The target was a DUF3052 domain-containing protein from Bacteroidota.

Target sequence: MQETIKKFKFKDKGIVLNAPDSLEDKFVELGFETSLHKEDKSKNTLVFINNQKEYLDFLTNSLERIEDDSVLWFGYPKGTSKIKTDINRDTIRTTGEEFGITTVTAVSINETWSALRFRPIDKVGKR

Starting antibody Fv (heavy chain H: and light chain L:, each numbered sequentially): VH: EVQLVQSGAEVKKPGASVKVSCKASGYLFPAFDIHWVRQAPGQGLEWIGGIRIAKDKIFYRRKFQGRVTMTADTSTSTVYMELSSLRSEDTAVYYCARAFYRSFYFAYWGQGTLVTVSS VL: DVQVTQSPSSLSASVGDRVTITCRSSESVVDSKGRNQLSWYLHKPGKAPQLLIYEASIRASGVPDRFSGSGSGTDFTLTISSLQPEDFATYYCQQSLGDTATFGQGTKVEIK

All structures and binding changes came from a computational model judging predicted interfaces, and none was measured.

## Round 1: H:Arg98

H:Arg98→Gln, in CDR-H3, produced a large predicted loss against the starting design. The arginine had formed a salt bridge with target Glu98, and the variant could not be placed reliably on the target. Glutamine is shorter and uncharged, so losing the charge pair was the likely cause. The starting design remained the incumbent.

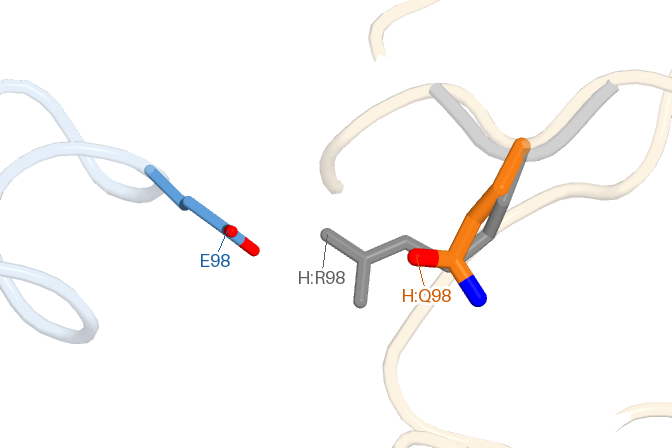
H:Arg98→Gln overlaid on the earlier pose near target Glu98, with the old side chain gray, the new one orange and the target blue. Each close-up shows one of several predicted models, with close polar atoms joined by dashes; only those that persist from model to model count as bonds in the text.

## Round 2: H:Ala31 and H:Phe100

H:Ala31→Gln/H:Phe100→Asn underperformed badly in silico and was dropped. The CDR-H1 alanine had only grazed target Thr60, while the CDR-H3 phenylalanine had rested against target Glu98. No dependable binding arrangement emerged for the variant. Replacing the ring with a small polar group may have removed useful packing, but the two effects could not be separated.

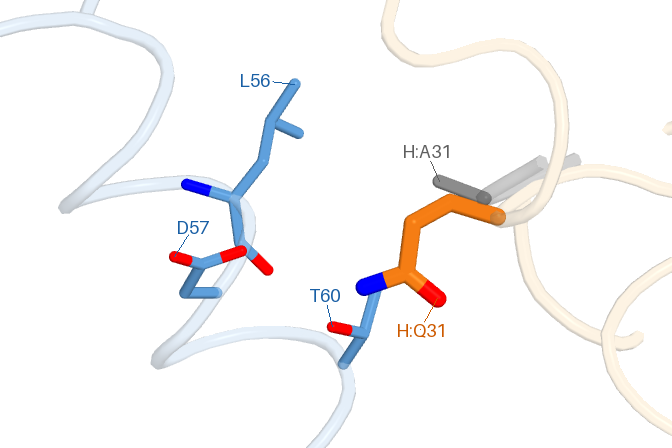
H:Ala31→Gln overlaid on the earlier pose, beside target Leu56, Asp57 and Thr60.

## Round 3: H:Phe100 and H:Tyr101

With H:Phe100→Leu/H:Tyr101→Gly, the modelled interface improved greatly, and this variant became the incumbent. Leucine kept the packing against target Glu98, and glycine kept the main-chain hydrogen bond to that residue's backbone. Gone were the tyrosine's packing against target Thr60 and Phe99 and its hydrogen bond to the Thr60 backbone.

The antibody also shifted. H:Ala31 settled against target Leu56, H:Phe32 reached target Glu98, and H:Lys55 hydrogen-bonded to target Asn61, while H:Tyr108 lost its hydrogen bond to target Glu98. A slimmer CDR-H3 plausibly let the neighboring loops seat better, though neither substitution could be credited alone.

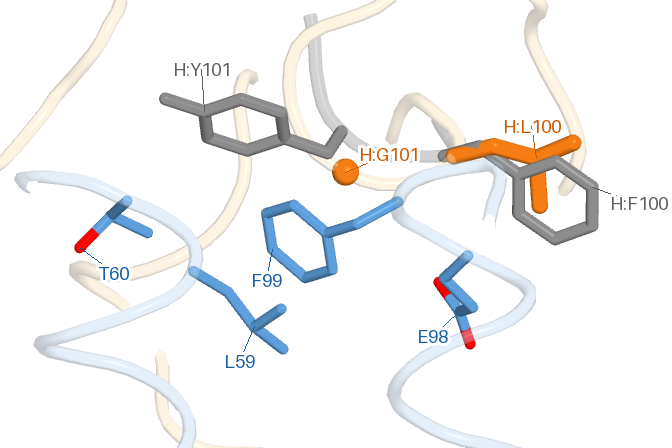
H:Phe100→Leu/H:Tyr101→Gly with target Leu59, Thr60, Glu98 and Phe99.

## Round 4: H:Phe32

H:Phe32→Asn was predicted to destabilize the complex severely. In the incumbent, this CDR-H1 ring lay against target Leu56, Glu98 and Phe99, bridging two helical stretches. Without it, the model found no convincing placement. A small amide probably could not replace the ring's broad nonpolar surface, and phenylalanine was retained.

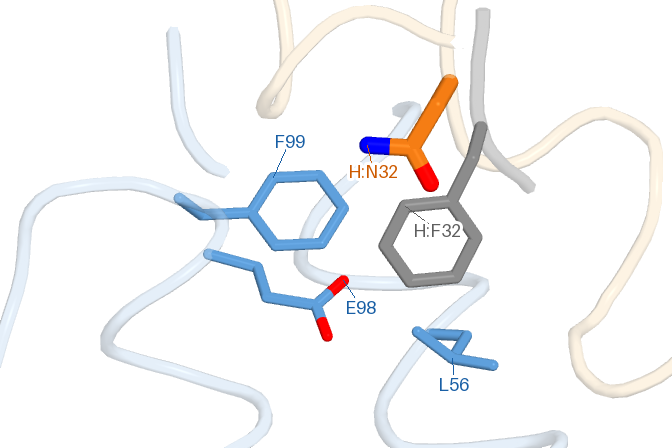
H:Phe32→Asn among target Leu56, Glu98 and Phe99.

## Round 5: H:Leu100

A large predicted loss followed H:Leu100→Pro, leaving the incumbent in place. Leucine had packed against target Glu98, whereas the variant's position on the target was uncertain. Proline restricts the backbone and may have distorted CDR-H3 just where the adjacent H:Gly101 hydrogen-bonded to the target.

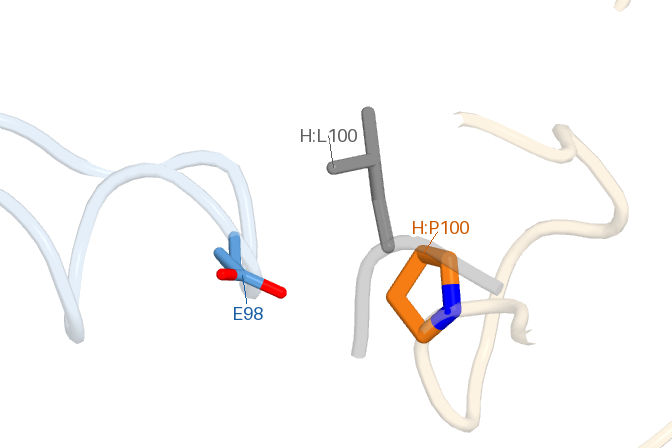
H:Leu100→Pro overlaid on the earlier pose, next to target Glu98.

## Round 6: H:Leu28 and L:Ile58

H:Leu28→Tyr/L:Ile58→Asn underperformed the incumbent in silico and was not kept. In CDR-H1, leucine had contacted target Gln52 and Leu56, and tyrosine retained only Leu56. In CDR-L2, isoleucine's packing against target Ile121 gave way to glancing contact with target Ile121 and Lys126. Either reduction in packing could have contributed.

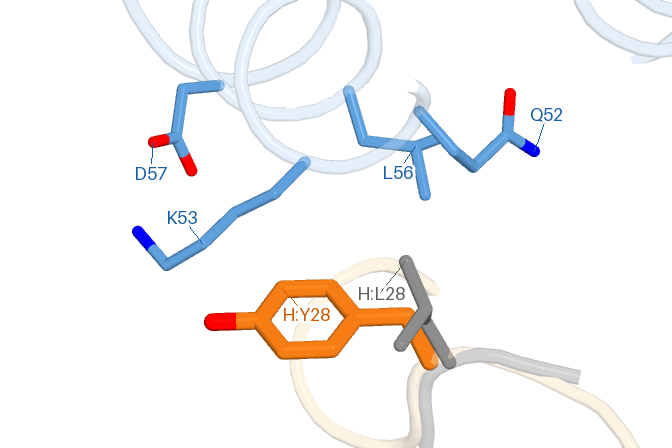
H:Leu28→Tyr beside target Gln52, Lys53, Leu56 and Asp57.

## Round 7: L:Ile58

On its own, L:Ile58→Asn gave a predicted loss and was set aside. Asparagine merely brushed target Ile121, where isoleucine had made a hydrophobic contact, suggesting that this spot suited a nonpolar partner. The light-chain substitution could therefore have accounted for round 6, leaving the effect of H:Tyr28 unresolved.

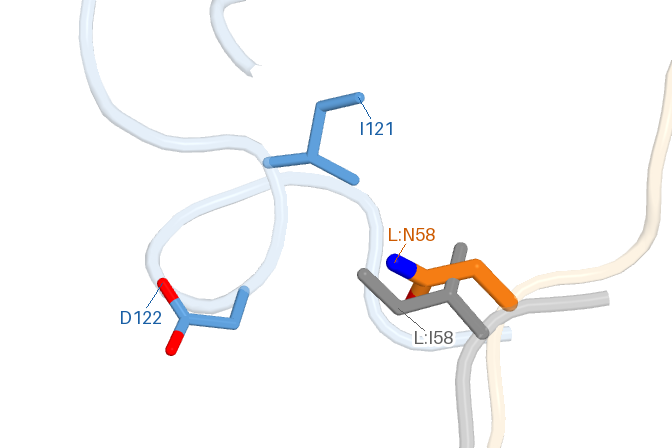
L:Ile58→Asn near target Ile121 and Asp122.

## Round 8: L:Ile58 again

When L:Ile58→Trp was tried, the modelled interface deteriorated. Tryptophan preserved the contact with target Ile121 and extended to target Asp122 and Lys126, and L:Tyr54 also came to rest on Ile121. However, L:Lys33 lost its packing against target Asp68. The bulky ring may have changed how the light chain sat, at a cost that the added contacts did not repay. Isoleucine stayed.

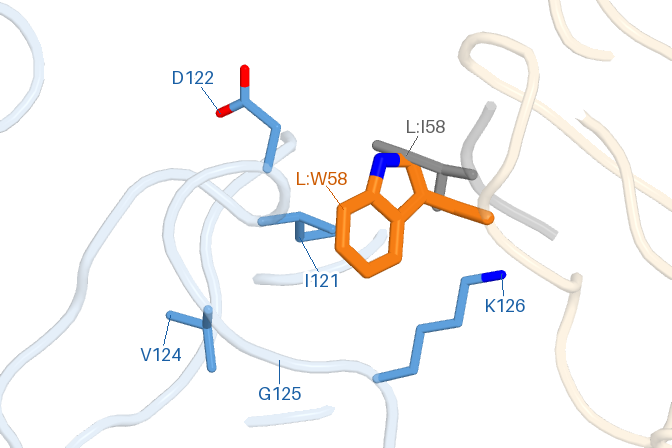
L:Ile58→Trp with target Ile121, Asp122, Val124, Gly125 and Lys126.

## Round 9: H:Leu28 and H:Leu100

H:Leu28→Tyr/H:Leu100→Phe was predicted to destabilize the complex strongly and was discarded. Tyrosine kept target Leu56 as a partner but exchanged target Gln52 for Lys53. Phenylalanine lay against target Glu98, as leucine had, while L:Arg35 lost contact with target Pro120. Renewed bulk in CDR-H3 might have disturbed the light chain's fit, although the tyrosine could also have been responsible.

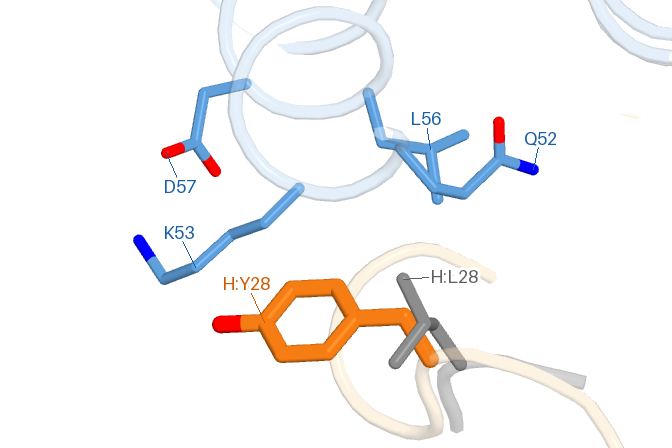
H:Leu28→Tyr with target Gln52, Lys53, Leu56 and Asp57.

## Round 10: H:Phe32 and L:Tyr54

H:Phe32→Asn/L:Tyr54→Met underperformed the incumbent by a wide margin in silico. No trustworthy complex was obtained. H:Phe32 had packed against target Leu56, Glu98 and Phe99, whereas the framework residue L:Tyr54 had only skimmed target Glu97 and Ile121. Because the asparagine alone had caused a large predicted loss in round 4, this result said little about methionine, except that it offered no rescue.

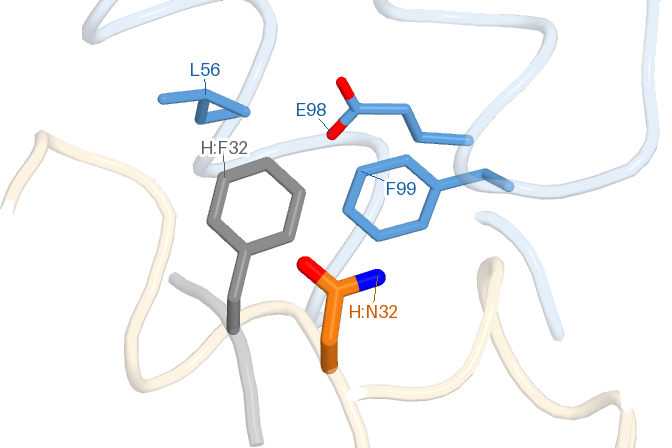
H:Phe32→Asn beside target Leu56, Glu98 and Phe99.

## Round 11: H:Ala31 and H:Arg102

H:Ala31→Leu/H:Arg102→Thr brought a steep predicted loss, and neither substitution was kept. Alanine had sat against target Leu56, while the CDR-H3 arginine had lain along target Thr60 and hydrogen-bonded to its backbone. The variant's placement was too uncertain to show new contacts. Threonine probably lacked arginine's reach, but a poor fit of the branched leucine was also possible.

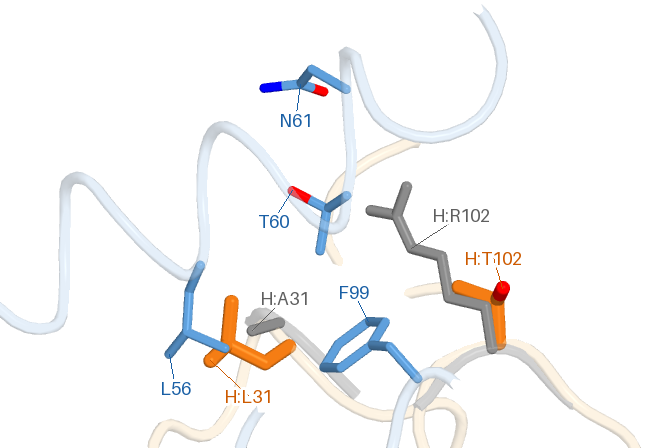
H:Ala31→Leu/H:Arg102→Thr overlaid on the earlier pose, with target Leu56, Thr60, Asn61 and Phe99.

## Round 12: H:Ala99 and H:Arg102

With H:Ala99→Val/H:Arg102→Lys, the modelled interface deteriorated sharply, so the incumbent stood. H:Ala99 had made only marginal contact with target Glu98, H:Arg102 had engaged target Thr60, and the variant had no reliable bound structure. Valine may have crowded the loop, or lysine may have been a poor substitute for arginine's flat guanidinium group despite sharing its charge.

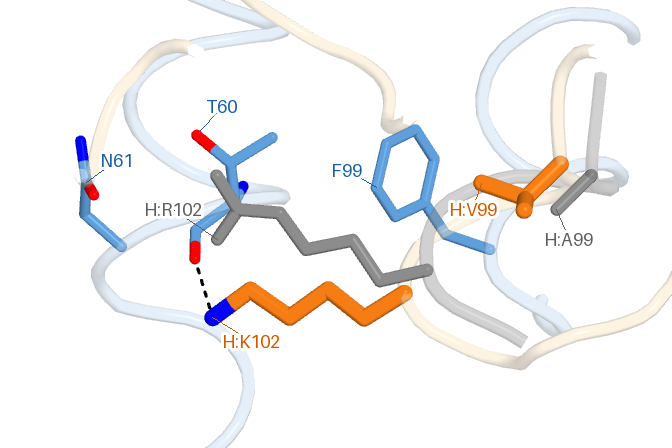
H:Ala99→Val/H:Arg102→Lys with target Thr60, Asn61 and Phe99.

## Round 13: H:Leu100 and L:Val30

H:Leu100→Phe/L:Val30→Glu led to a large predicted loss and was rejected. Phenylalanine added target Glu97 to the existing Glu98 contact, and neither residue at L:30 touched the target consistently. The H:Gly101 backbone gained a hydrogen bond to target Glu98, but H:Phe32 lost its packing there. In CDR-L1, L:Lys33 and L:Arg35 stopped packing against target Asp68 and Pro120, respectively.

The Pro120 contact had also disappeared in round 9, which cast suspicion on the shared H:Phe100, though that substitution was never tested alone.

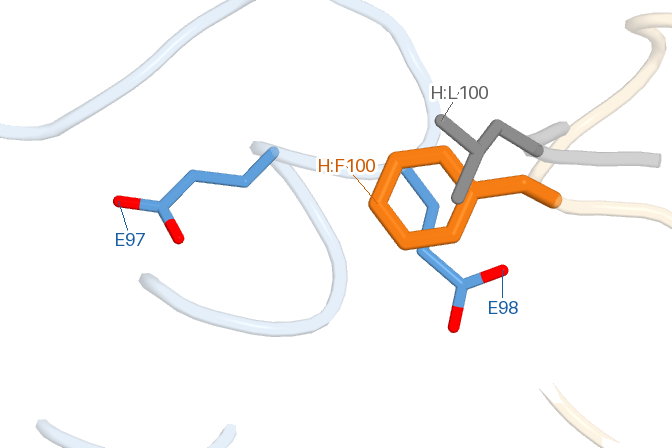
H:Leu100→Phe next to target Glu97 and Glu98.

## Round 14: H:Arg102

H:Arg102→Ser underperformed in silico, and arginine was retained. The packing against target Thr60 and the hydrogen bond to its backbone both vanished, leaving serine in faint contact with target Phe99. This single substitution suggested that the position needed a long side chain to reach the helix carrying Thr60.

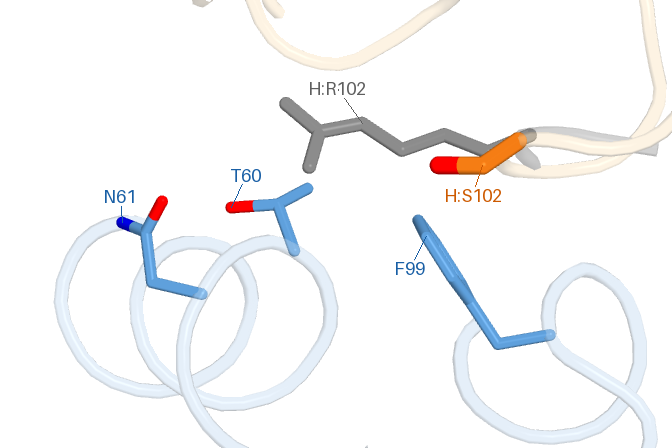
H:Arg102→Ser near target Thr60, Asn61 and Phe99.

## Round 15: H:Ala54

H:Ala54→Asp, in CDR-H2, was predicted to stabilize the complex and joined the incumbent. Alanine had made no persistent target contact, and aspartate only grazed target Thr60. Meanwhile, H:Arg102 lost its hydrogen bond to the Thr60 backbone. These contacts did not explain the gain, but they suggested that the arginine's hydrogen bond was dispensable.

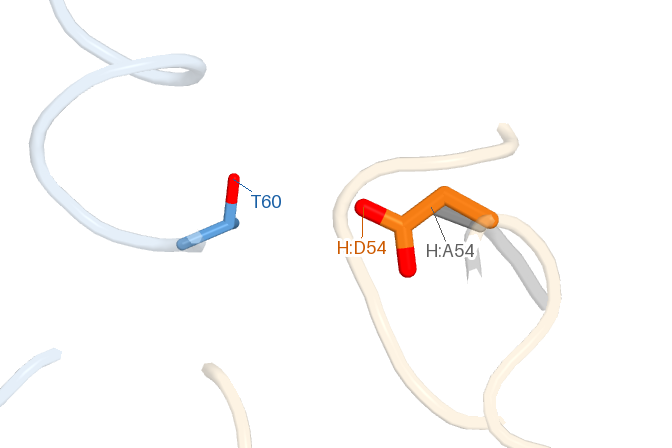
H:Ala54→Asp beside target Thr60.

## Round 16: H:Ala31

H:Ala31→Tyr outperformed the updated incumbent in silico and was carried forward. Where alanine had packed only against target Leu56, tyrosine covered target Leu56, Asp57 and Thr60 and hydrogen-bonded to Asp57. The H:Gly101 backbone also gained a hydrogen bond to target Glu98. A flat ring tipped with a hydroxyl seemed to suit this partly nonpolar, partly acidic helix face. Glutamine and leucine lacked that combination, although each had been tried only alongside another substitution.

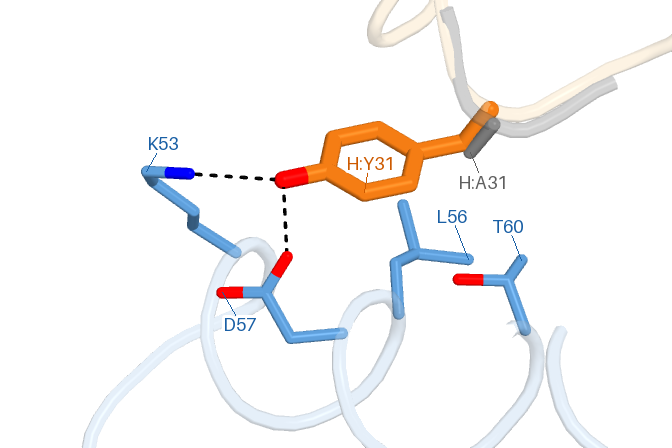
H:Ala31→Tyr with target Lys53, Leu56, Asp57 and Thr60.

## Round 17: H:Gly101

H:Gly101→Met caused a large predicted loss and was not adopted. Methionine kept the backbone-to-backbone hydrogen bond with target Glu98 and added packing against target Glu98 and Phe99. However, glycine's other hydrogen bond to Glu98 disappeared, and L:Arg35 no longer packed against target Pro120 and Asp122. As with the original tyrosine, a sizeable side chain here may have made local contacts at the expense of the overall fit.

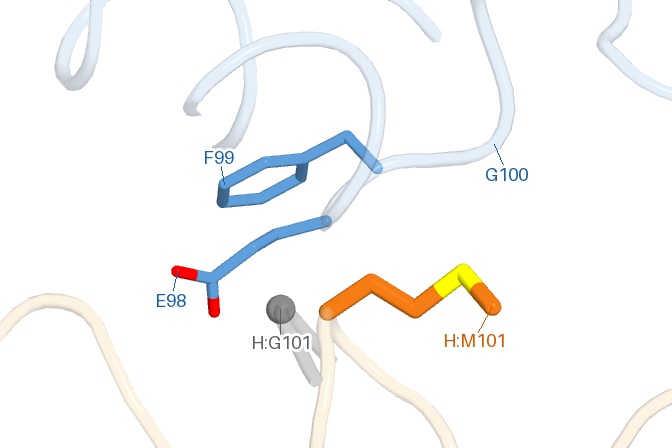
H:Gly101→Met beside target Glu98, Phe99 and Gly100.

## The resulting design

The best design of the series was the incumbent from round 16, carrying H:Ala31→Tyr/H:Ala54→Asp/H:Phe100→Leu/H:Tyr101→Gly. It far outperformed the starting design in silico, and its interface was predicted with confidence.

Final sequence: VH: EVQLVQSGAEVKKPGASVKVSCKASGYLFPYFDIHWVRQAPGQGLEWIGGIRIDKDKIFYRRKFQGRVTMTADTSTSTVYMELSSLRSEDTAVYYCARALGRSFYFAYWGQGTLVTVSS VL: DVQVTQSPSSLSASVGDRVTITCRSSESVVDSKGRNQLSWYLHKPGKAPQLLIYEASIRASGVPDRFSGSGSGTDFTLTISSLQPEDFATYYCQQSLGDTATFGQGTKVEIK

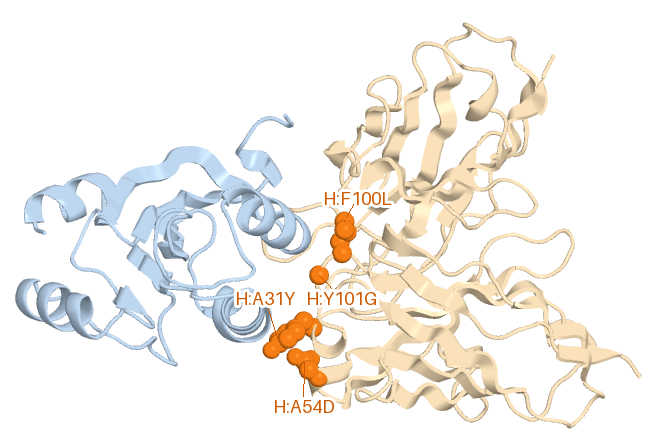
The whole final complex, with the target pale blue, the antibody pale orange and the side chains that differ from the start as orange spheres.

## What the predictions favored

The predictions favored a compact CDR-H3 organized around target Glu98. H:Arg98 supplied the salt bridge, H:Leu100 provided packing with moderate bulk, and H:Gly101 hydrogen-bonded through its backbone. The long side chain of H:Arg102 reached across to target Thr60.

On the helical surface around target Leu56, they favored aromatic residues in CDR-H1. H:Phe32 spanned target Leu56 and Phe99, and H:Tyr31 combined packing with a hydrogen bond to target Asp57. H:Leu28 packed alongside them, and H:Lys55 hydrogen-bonded to target Asn61. Aspartate was preferred to alanine at H:54 for reasons that remained unclear.

In the light chain, a medium-sized hydrophobic residue at L:58 suited target Ile121 better than a polar or very large one. L:Lys33 rested on target Asp68, while L:Arg35 formed salt bridges with target Asp68 and Asp122 and packed against Pro120. L:Glu55 remained close to the like-charged target Asp122, a possible liability that was never tested.

The changes to avoid were removing the charge at H:98 or the ring at H:32, shortening H:102, placing proline at H:100, and adding bulk at H:101 or, less certainly, H:100. Extra local packing repeatedly came with a predicted loss when CDR-L1 gave up contacts, so the favored designs kept both chains seated on the target.